# Side-chain replacements in an antibody Fv modelled against a YciI family protein

The target is a YciI family protein from Cupriavidus: MLCIVFCCDREGSTELRKELQAVHRSYLSDWTDRICFSGPQQDQLGNAFVGSVFILNVVDYQQAVDFIQNEPYNAAGVFASVTIRRLSKGRFNPDLFDTVK

The starting Fv, with its heavy (H:) and light (L:) chains each numbered sequentially, is: VH: QVHLQQSGAELLRPGTSVKMSCKASGYTFKLYTIGWTKQRPGHGLEWIGDILPLVDYINYNEKFKGKATLTADKSSSTAYMQFSSLTSEDSAIYYCARTLLTEDGFTGMDYWGQGTSVTVSS VL: DIILTQDELSNPVTSGESVSISCRSSKSFLHSNGNYFFNWFLQRPGQSPQLLIYLASNRASGVSDRFSGSGSGTDFTLEISRVKAEDVGVYYCQQKYDGVITFGGGTKLEIK

Co-folded model of the target and the binder:
């Protein structure tokens, strides 16, 4: 089952996000076989991080809930909002990922 | 400056339980995972599990699920491990250790406690 | 589960010589970020383990440059140059993958 977890940062969370970045990356490494894609969201100019996106391959919707409940940014109050949606398979072209500058 | 002080040696009877402690100082306790390792005499190191105090995120070695219970008290900067249903196979030295936090994640164990000796008499 | 296998050293080592300690995994544990979460420890007699190498090749703080780690895939090596008496002990490899940690069985280093 694919789930997107779409997270938007609380205003003023920049320093907390920086403090927790390594802890967050460590949490994600425990999910290595279940994260299809993840990345920080940026503002339009790419100057600041404003959220996080995760696309998970999980056994059920509850596993996506469990993922974000234990996720360090979320647990520390970095995110103002979290949205979880189930996805079906669509287009996926991994060769394009490597061309991102 | 980073220091992990473990609780003293335990002599216990089979079928009882034990709770040992690991008091941390010299760093921000809640941000670093604490791991627990077993070493029986003449044996190697065996990972039991770890806990991230920030969110009480725990990973267990499957072998120790239901046997070990990991907890942390952020207010006292102390991690705990409880073992239940003790047998002679539980006689060992138990180490706590802080994991090394890199920009790629937690790896290794850069500071170790002195160990807690547990003896289960038959 | 990932099994780490360490070979025994066949003979005590002469002080001042170099030694290689190997560790092999039952399968690859390469993370999507390109890292092996692979570490080396030394446990000296009567002491707690000491981290030597993390992420396969990085020396921990305060560790002598006589120690170097290398490897990829399933084969990893710790090199110790100019072996000293203080290097006596048991060397353990360790890996972490998907939240699970395993250790190798250890390699004892003795000096004659």
């Amino acid at each position: 089952m694919l789930c997107i977890v779409f997270c938007c940062d609380r205003e003023g969370s920049t320093e907390l996000r920086k403090e927790l970045q390594a802890v967050h990356r460590s949490y994600l490494s425990d999910w290595t076989d279940r994260i299809c894609f993840s990345g920080p969201q940026q503002d339009q100019l790419g100057n600041a991080f404003v959220g996080s996106v995760f696309i998970l391959n999980v056994v059920d919707y509850q596993q996506a809930v469990d993922f974000i409940q234990n996720e360090p940014y979320n647990a520390a109050g970095v995110f103002a909002s979290v949205t979880i949606r189930r996805l079906s398979k669509g287009r996926f072209n991994p060769d394009l990922f490597d061309t991102v500058k | 400056q980073v220091h992990l002080q473990q609780s003293g040696a335990e002599l216990l009877r089979p079928g009882t339980s034990v709770k040992m402690s690991c008091k941390a100082s010299g760093y921000t306790f809640k941000l670093y995972t604490i791991g627990w390792t077993k070493q029986r005499p003449g044996h190697g190191l065996e990972w039991i599990g770890d806990i991230l105090p920030l969110v009480d995120y725990i990973n267990y070695n499957e072998k120790f699920k239901g046997k070990a219970t990991l907890t942390a008290d952020k207010s006292s900067s102390t991690a705990y491990m409880q073992f239940s249903s003790l047998t002679s196979e539980d006689s060992a030295i138990y180490y706590c250790a802080r994991t090394l936090l890199t920009e790629d994640g937690f790896t290794g164990m850069d500071y170790w406690g002195q160990g807690t000796s547990v003896t289960v008499s038959s | 589960d990932i099994i780490l296998t360490q070979d025994e050293l066949s003979n005590p080592v002469t002080s001042g010589e170099s030694v290689s300690i190997s560790c092999r995994s039952s399968k690859s544990f390469l993370h999507s970020n390109g890292n092996y979460f692979f570490n080396w420890f030394l446990q000296r007699p009567g002491q707690s383990p000491q981290l030597l190498i993390y992420l396969a090749s990085n020396r921990a703080s305060g560790v002598s440059d006589r120690f170097s780690g290398s490897g990829s895939g399933t084969d990893f090596t710790l090199e110790i140059s100019r072996v000293k008496a203080e290097d006596v002990g048991v060397y353990y490899c360790q890996q972490k993958y998907d939240g699970v940690i395993t250790f190798g069985g250890g390699t004892k280093l003795e000096i004659k």

All structures and effects described here are computed predictions, and no binding has been measured.

(1) H:F106M likely leaves complex formation unaffected. In CDR-H3, H:Phe106 lies against Val23 and Ser26 of a target helix and forms a backbone hydrogen bond with Ser26. Methionine preserves these interactions, which suggests that a flexible nonpolar chain can do the work of the aromatic ring. The starting design remains the current lead.

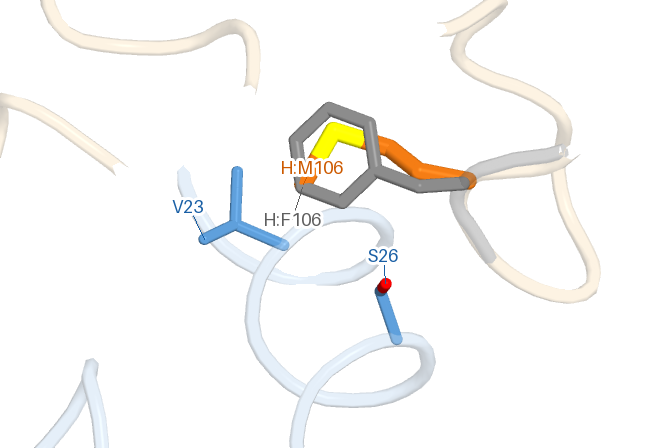
H:F106M beside target Val23 and Ser26, with the old side chain in gray, the new one in orange and the target's residues in blue. Throughout, dashed lines are the polar contacts of just the one model drawn; the description keeps to bonds found in a majority of the models.

(2) H:F106I is predicted to be unfavorable for binding. The variant has no reliable pose, so the fate of the contacts with Val23 and Ser26 is unknown. Unlike phenylalanine and methionine, isoleucine branches at the β-carbon, and bulk so near the main chain may disturb the loop where it bonds to Ser26. The replacement is dropped.

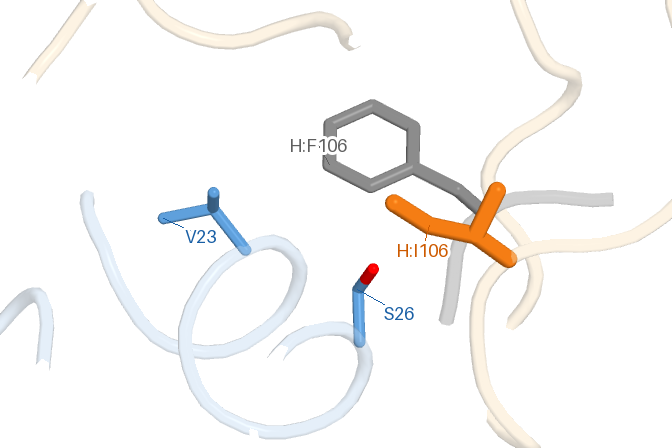
H:F106I with target Val23 and Ser26.

(3) For L:Y97H, modelled target affinity is far lower than that of the current lead. L:Tyr97, in CDR-L3, rests on the target loop residues Thr32 and Asp33 and hydrogen-bonds to Asp33. The histidine variant cannot be placed with confidence. Its shorter, more polar side chain plausibly neither covers the loop nor reaches the carboxylate as tyrosine does, and tyrosine stays.

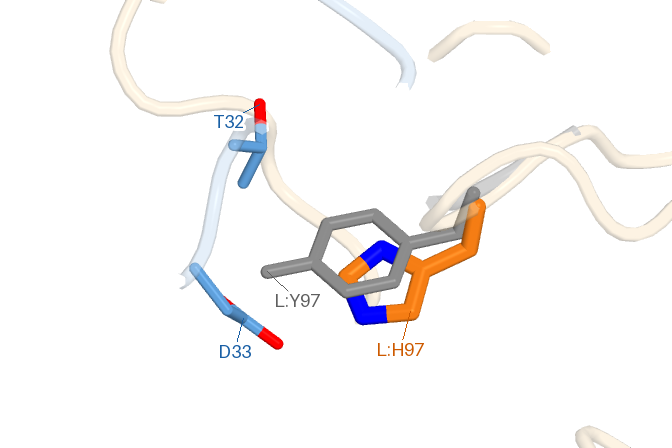
L:Y97H, superimposed on the earlier design's pose, with target Thr32 and Asp33.

(4) Given H:E103G and L:G99D, the model expects greatly diminished binding. In the current lead, H:Glu103 of CDR-H3 forms a backbone hydrogen bond with target Arg25, while L:Gly99 of CDR-L3 just grazes Asp30. No dependable pose emerges for the variant. Glycine could loosen the heavy-chain loop, and the new aspartate could repel Asp30, but the effects cannot be separated. Neither replacement is kept.

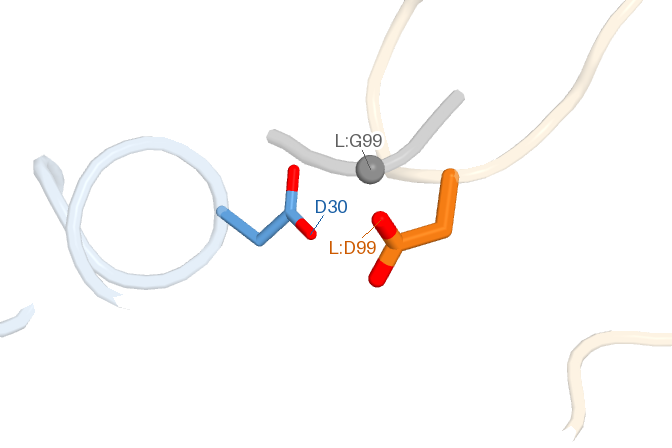
L:G99D with target Asp30.

(5) The variant combining H:V55K and H:F106M shows a large predicted loss of affinity. Its placement is uncertain, leaving no contacts to compare. Since H:F106M alone is neutral, suspicion falls on the lysine. H:Val55 of CDR-H2 normally sits against target Ala75, and a long, charged side chain probably suits that small nonpolar surface poorly. The current lead is unchanged.

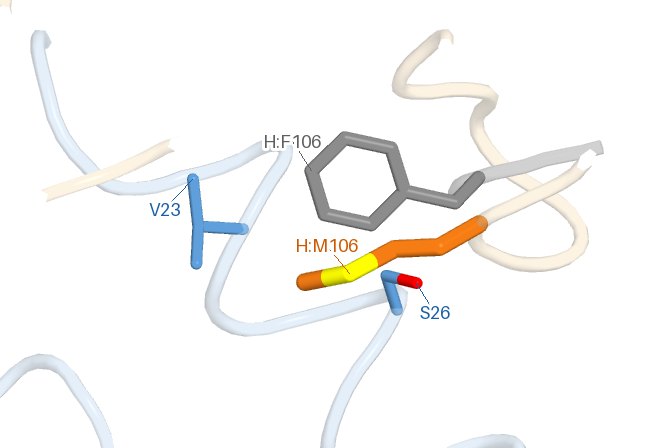
H:F106M with target Val23 and Ser26.

(6) L:Y97H with L:D98E likely disfavors complex formation strongly. L:Asp98, next to the tyrosine in CDR-L3, forms a salt bridge with target Arg34 but also lies near the like charge of Asp33. Glutamate retains that charge on a longer arm. The variant yields no trustworthy pose, as with L:Y97H alone, so glutamate offers no evident rescue and its own effect remains unknown. Both replacements are discarded.

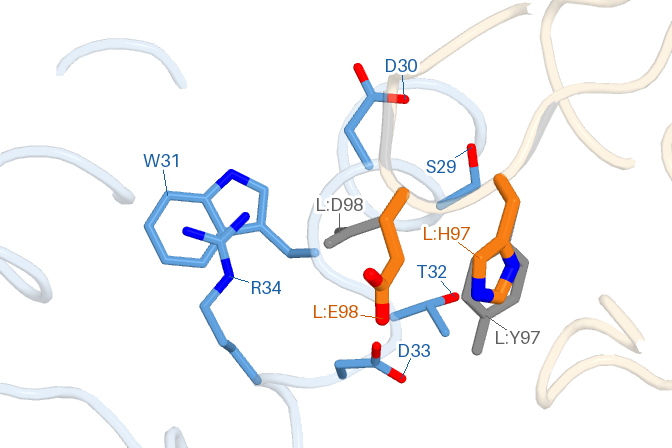
L:D98E and L:Y97H, superimposed on the earlier design's pose, with the target segment from Ser29 to Arg34.

(7) H:F106M together with L:D98L is predicted to be favorable for binding. L:Leu98 gives up the salt bridge to Arg34 and settles against Thr32 and Asp33. Hydrogen bonding to Thr32 passes from L:His31 to L:Ser32, while H:Met106 keeps its hold on Ser26 but loses Val23. Because the methionine alone is neutral, the gain probably comes from leucine: relieving repulsion with Asp33 and covering the loop appear to outweigh the lost ion pair. This variant becomes the current lead.

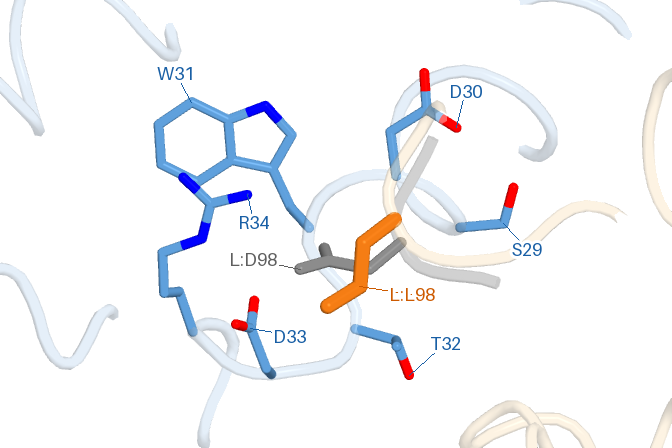
L:D98L with the target segment from Ser29 to Arg34.

(8) With H:V55N, computed target affinity is higher than that of the current lead. Asparagine maintains valine's contact with Ala75 and adds a hydrogen bond to the backbone of target Asn70. A compact amide thus seems to satisfy a polar group that valine cannot, without the length or charge of lysine. The gain comes even though L:Ser32 and L:Tyr97 lose their contacts with Thr32. H:Asn55 is carried forward.

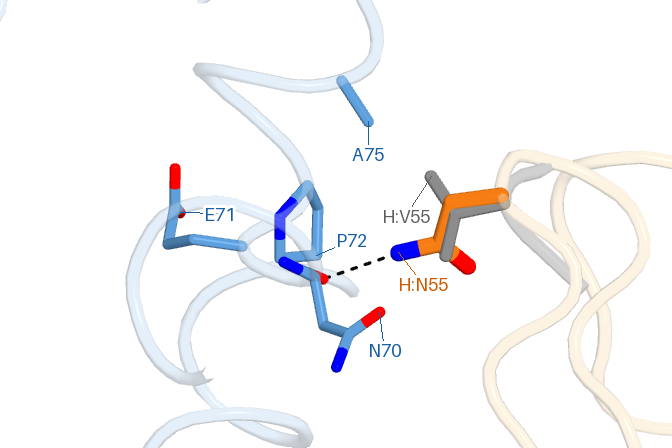
H:V55N with target Asn70, Glu71, Pro72 and Ala75.

(9) Given H:Y57W and H:T102L, the model expects diminished binding. Tryptophan reproduces the interactions of H:Tyr57 in CDR-H2, lying against target Tyr27 and Asn70 and hydrogen-bonding to Asp30. At H:102 in CDR-H3, leucine only brushes Ala22, as threonine does. H:Asp104 gains a salt bridge with Arg25, but H:Asn55 leaves Ala75, and L:His31 and L:Phe37 leave Ser29. The added bulk may shift the Fv on the target, though neither replacement can be singled out. Both are rejected.

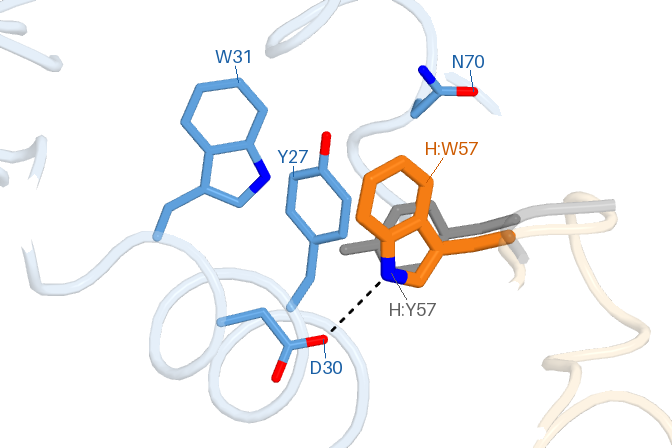
H:Y57W with target Tyr27, Asp30, Trp31 and Asn70.

(10) The variant with H:T33S and H:E103D gives a predicted gain in affinity. Neither threonine nor serine at H:33, in CDR-H1, touches the target consistently, and H:Asp103 keeps the backbone hydrogen bond that glutamate makes with Arg25. Each replacement removes one carbon while preserving the functional group. The contacts do not explain the gain or assign it to either change, and both enter the current lead.

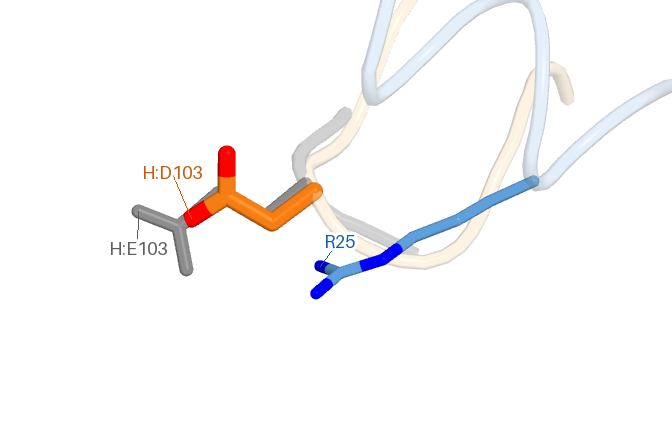
H:E103D with target Arg25.

(11) H:L101V with L:F37W likely leaves complex formation about the same. In CDR-H3, the shorter valine surrenders leucine's packing on Ala22 and Val23, retaining only a faint contact with Ala22. In CDR-L1, the larger tryptophan extends phenylalanine's reach from Ser29 to Ser26. H:Met106 regains Val23, while L:His31 loses Ser29 and L:Lys96 loses its salt bridge with Asp30. These gains and losses may cancel, and the current lead stands.

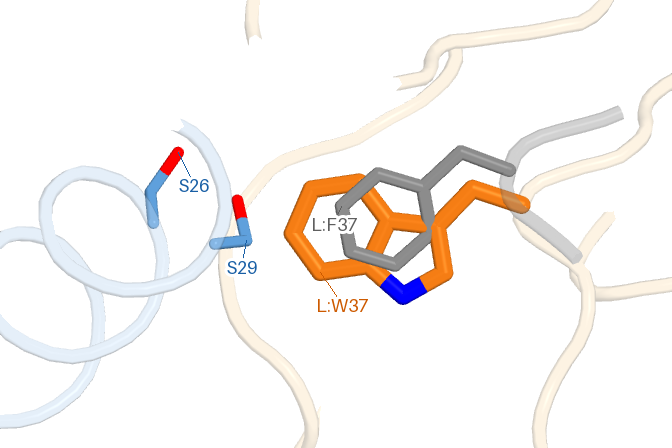
L:F37W with target Ser26 and Ser29.

(12) L:I101Y is predicted to be neutral for binding. This CDR-L3 position has no persistent contact with the target as either isoleucine or tyrosine, so the ring apparently finds nothing there to engage. The hydrogen bond from H:Tyr57 to Asp30 disappears without an appreciable penalty. Isoleucine is retained.

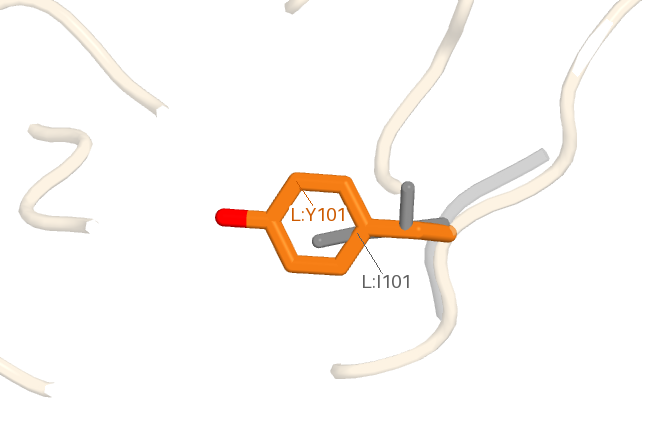
L:I101Y, with no target residue near enough to be drawn.

(13) For L:H31L, modelled target affinity is higher than that of the current lead. L:His31 of CDR-L1 lies against Ser29 and hydrogen-bonds to Thr32, whereas leucine makes only a glancing contact with Thr32. The contacts therefore do not account for the improvement. One possibility is that histidine's bond repays little of the cost of stripping water from its polar ring. The leucine variant becomes the current lead.

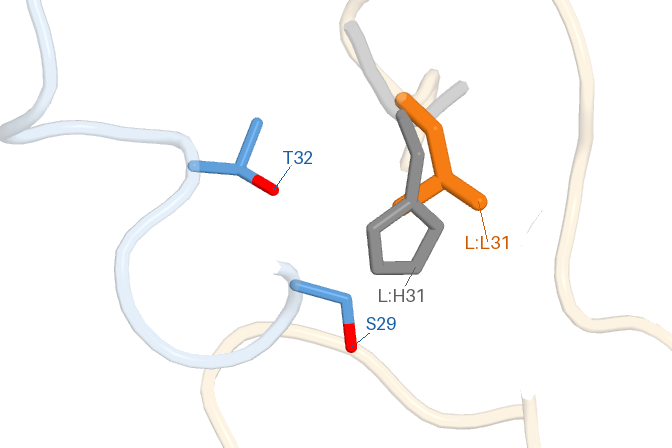
L:H31L with target Ser29 and Thr32.

(14) Given H:L54F and H:Y57G, the model expects sharply diminished binding. Both positions lie in CDR-H2, where H:Leu54 rests on target Pro72 and H:Tyr57 engages Tyr27, Asn70 and Asp30. The variant has no credible pose. Glycine removes the ring and hydroxyl behind the tyrosine's contacts and is a plausible cause, although the phenylalanine may contribute. Neither replacement is adopted.

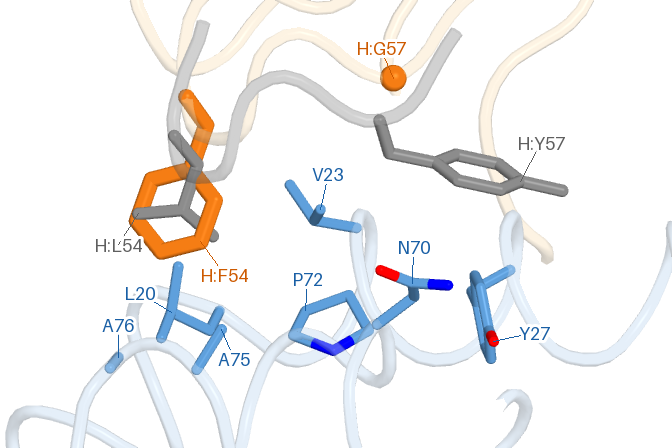
H:L54F and H:Y57G with target residues including Tyr27, Asn70 and Pro72.

(15) The variant carrying H:L54F and H:L101K shows a predicted loss of affinity. Phenylalanine lies on Ala75 and Ala76 instead of Pro72, and H:Asn55 loses its contact with Ala75. Lysine touches Ala22 but lacks the backbone hydrogen bond to Ser26 that H:Leu101 makes in the current lead. H:Met106 picks up Val23 and L:Lys96 bonds to Ser26, evidently without compensating. Either crowding by the ring or a charge near the nonpolar helix face could be responsible, and both leucines stay.

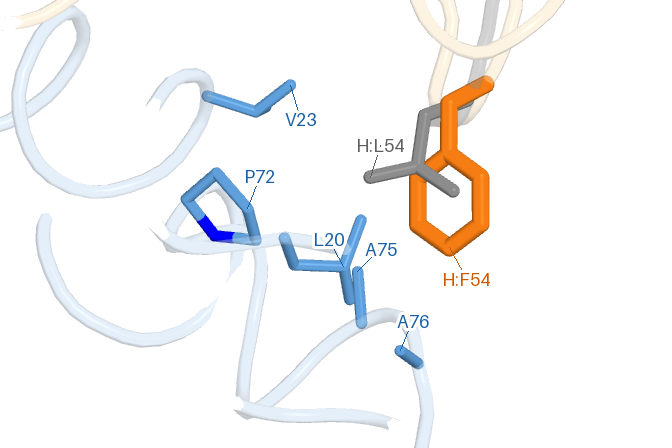
H:L54F with target Leu20, Val23, Pro72, Ala75 and Ala76.

(16) H:N55L likely disfavors complex formation to a large degree. Leucine contacts Pro72 and Ala75 but cannot make asparagine's hydrogen bond to the Asn70 backbone. Its neighbors suffer too, as H:Leu54 loses Pro72 and H:Tyr57 loses Asn70, although L:Lys96 gains a bond to Ser26. Valine also lacks the amide yet is tolerated, so leucine's greater bulk probably compounds the missing bond by displacing the loop. Asparagine remains.

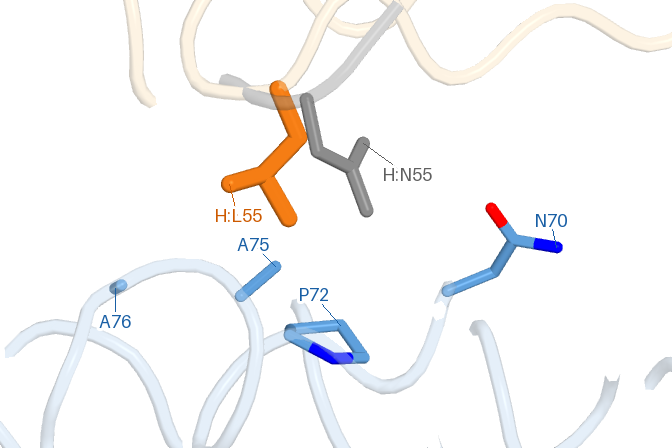
H:N55L with target Asn70, Pro72, Ala75 and Ala76.

(17) H:L100G together with L:L98P is predicted to be roughly neutral for binding. Glycine removes the packing of H:Leu100, in CDR-H3, on Ala22 and Val23, while proline keeps Asp33 but releases Thr32. L:Leu31 closes on Thr32, and L:Ser32 hydrogen-bonds to it. Elsewhere, H:Leu31 loses Glu19, L:Phe37 loses Ser29, and L:Gly99 loses a backbone bond to Asp30. The closer fit of CDR-L1 at Thr32 may offset these losses. The current lead is kept.

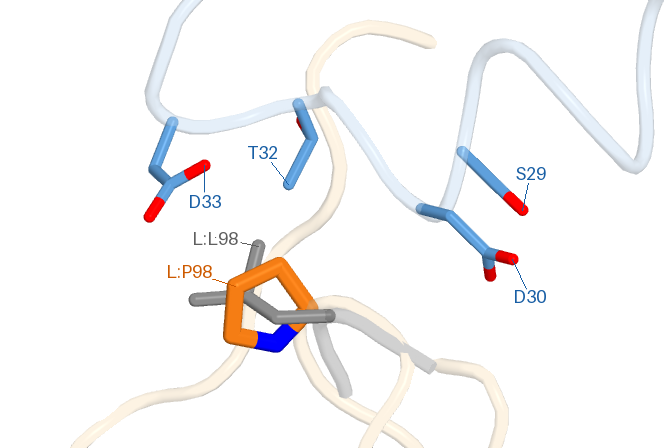
L:L98P with target Ser29, Asp30, Thr32 and Asp33.

(18) With H:N59V and H:L101N, computed target affinity is similar to that of the current lead. Valine cannot make the hydrogen bond from H:Asn59, in CDR-H2, to Asp30. H:Tyr57 also loses its bond to Asp30, and L:Leu98 slips off Thr32. H:Asn101 preserves the backbone hydrogen bond to Ser26, an interaction that needs no particular side chain. The lost bonds to Asp30 appear to cost little in this combination, and neither replacement is carried forward.

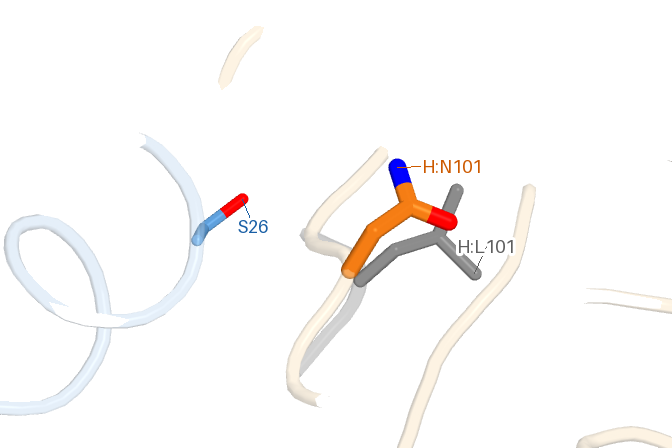
H:L101N with target Ser26.

The best design overall is variant 13, which carries H:T33S, H:V55N, H:E103D, H:F106M, L:H31L and L:D98L. It has a confidently modelled interface and is predicted to bind far better than the starting Fv.

Its sequence is: VH: QVHLQQSGAELLRPGTSVKMSCKASGYTFKLYSIGWTKQRPGHGLEWIGDILPLNDYINYNEKFKGKATLTADKSSSTAYMQFSSLTSEDSAIYYCARTLLTDDGMTGMDYWGQGTSVTVSS VL: DIILTQDELSNPVTSGESVSISCRSSKSFLLSNGNYFFNWFLQRPGQSPQLLIYLASNRASGVSDRFSGSGSGTDFTLEISRVKAEDVGVYYCQQKYLGVITFGGGTKLEIK

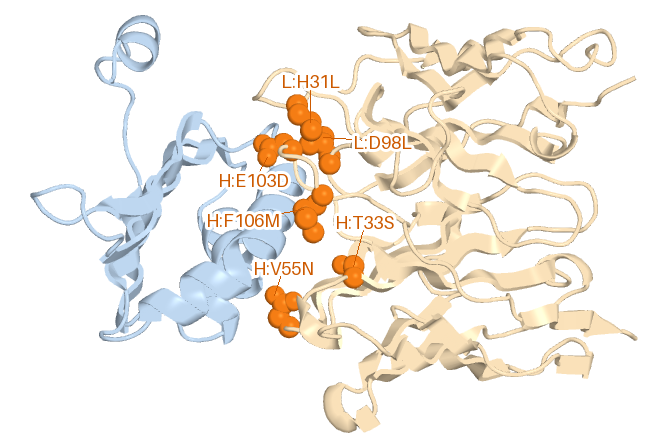
The whole final complex, with the target in pale blue, the binder in pale orange and the side chains that differ from the start as orange spheres.

The predictions favor a binder that covers the target helix from Glu19 to Asp30 and reaches both the Asn70–Ala75 patch and the Thr32–Asp33 loop. At the patch, they favor a compact amide at H:55 that bonds to the Asn70 backbone, flanked by H:Leu54 on Pro72 and H:Tyr57 on Tyr27 and Asn70. At the loop, they favor tyrosine at L:97, an uncharged, nonpolar side chain at L:98, and leucine over histidine at L:31.

Along the helix, the favored design places H:Leu31, H:Leu52 and H:Leu100 against Glu19, Val23 and Ala22, with L:Phe37 on Ser29 and a backbone bond from H:101 to Ser26. Phenylalanine or methionine serves at H:106. Complementary charges pair H:Asp104 with Arg25 and L:Lys96 with Asp30, which also accepts hydrogen bonds from H:Tyr57 and H:Asn59, though several of these helix contacts can be lost in variants with little predicted change. H:Ser33 and H:Asp103 are favored as a pair, for reasons the contacts do not reveal.

The predictions argue against leucine or lysine at H:55, isoleucine at H:106, histidine at L:97 and a negative charge at L:98 beside Asp33. On the weaker evidence of paired replacements, they also discourage glycine at H:57 or H:103, larger rings at H:54 or H:57, lysine at H:101, and an acid at L:99 facing Asp30.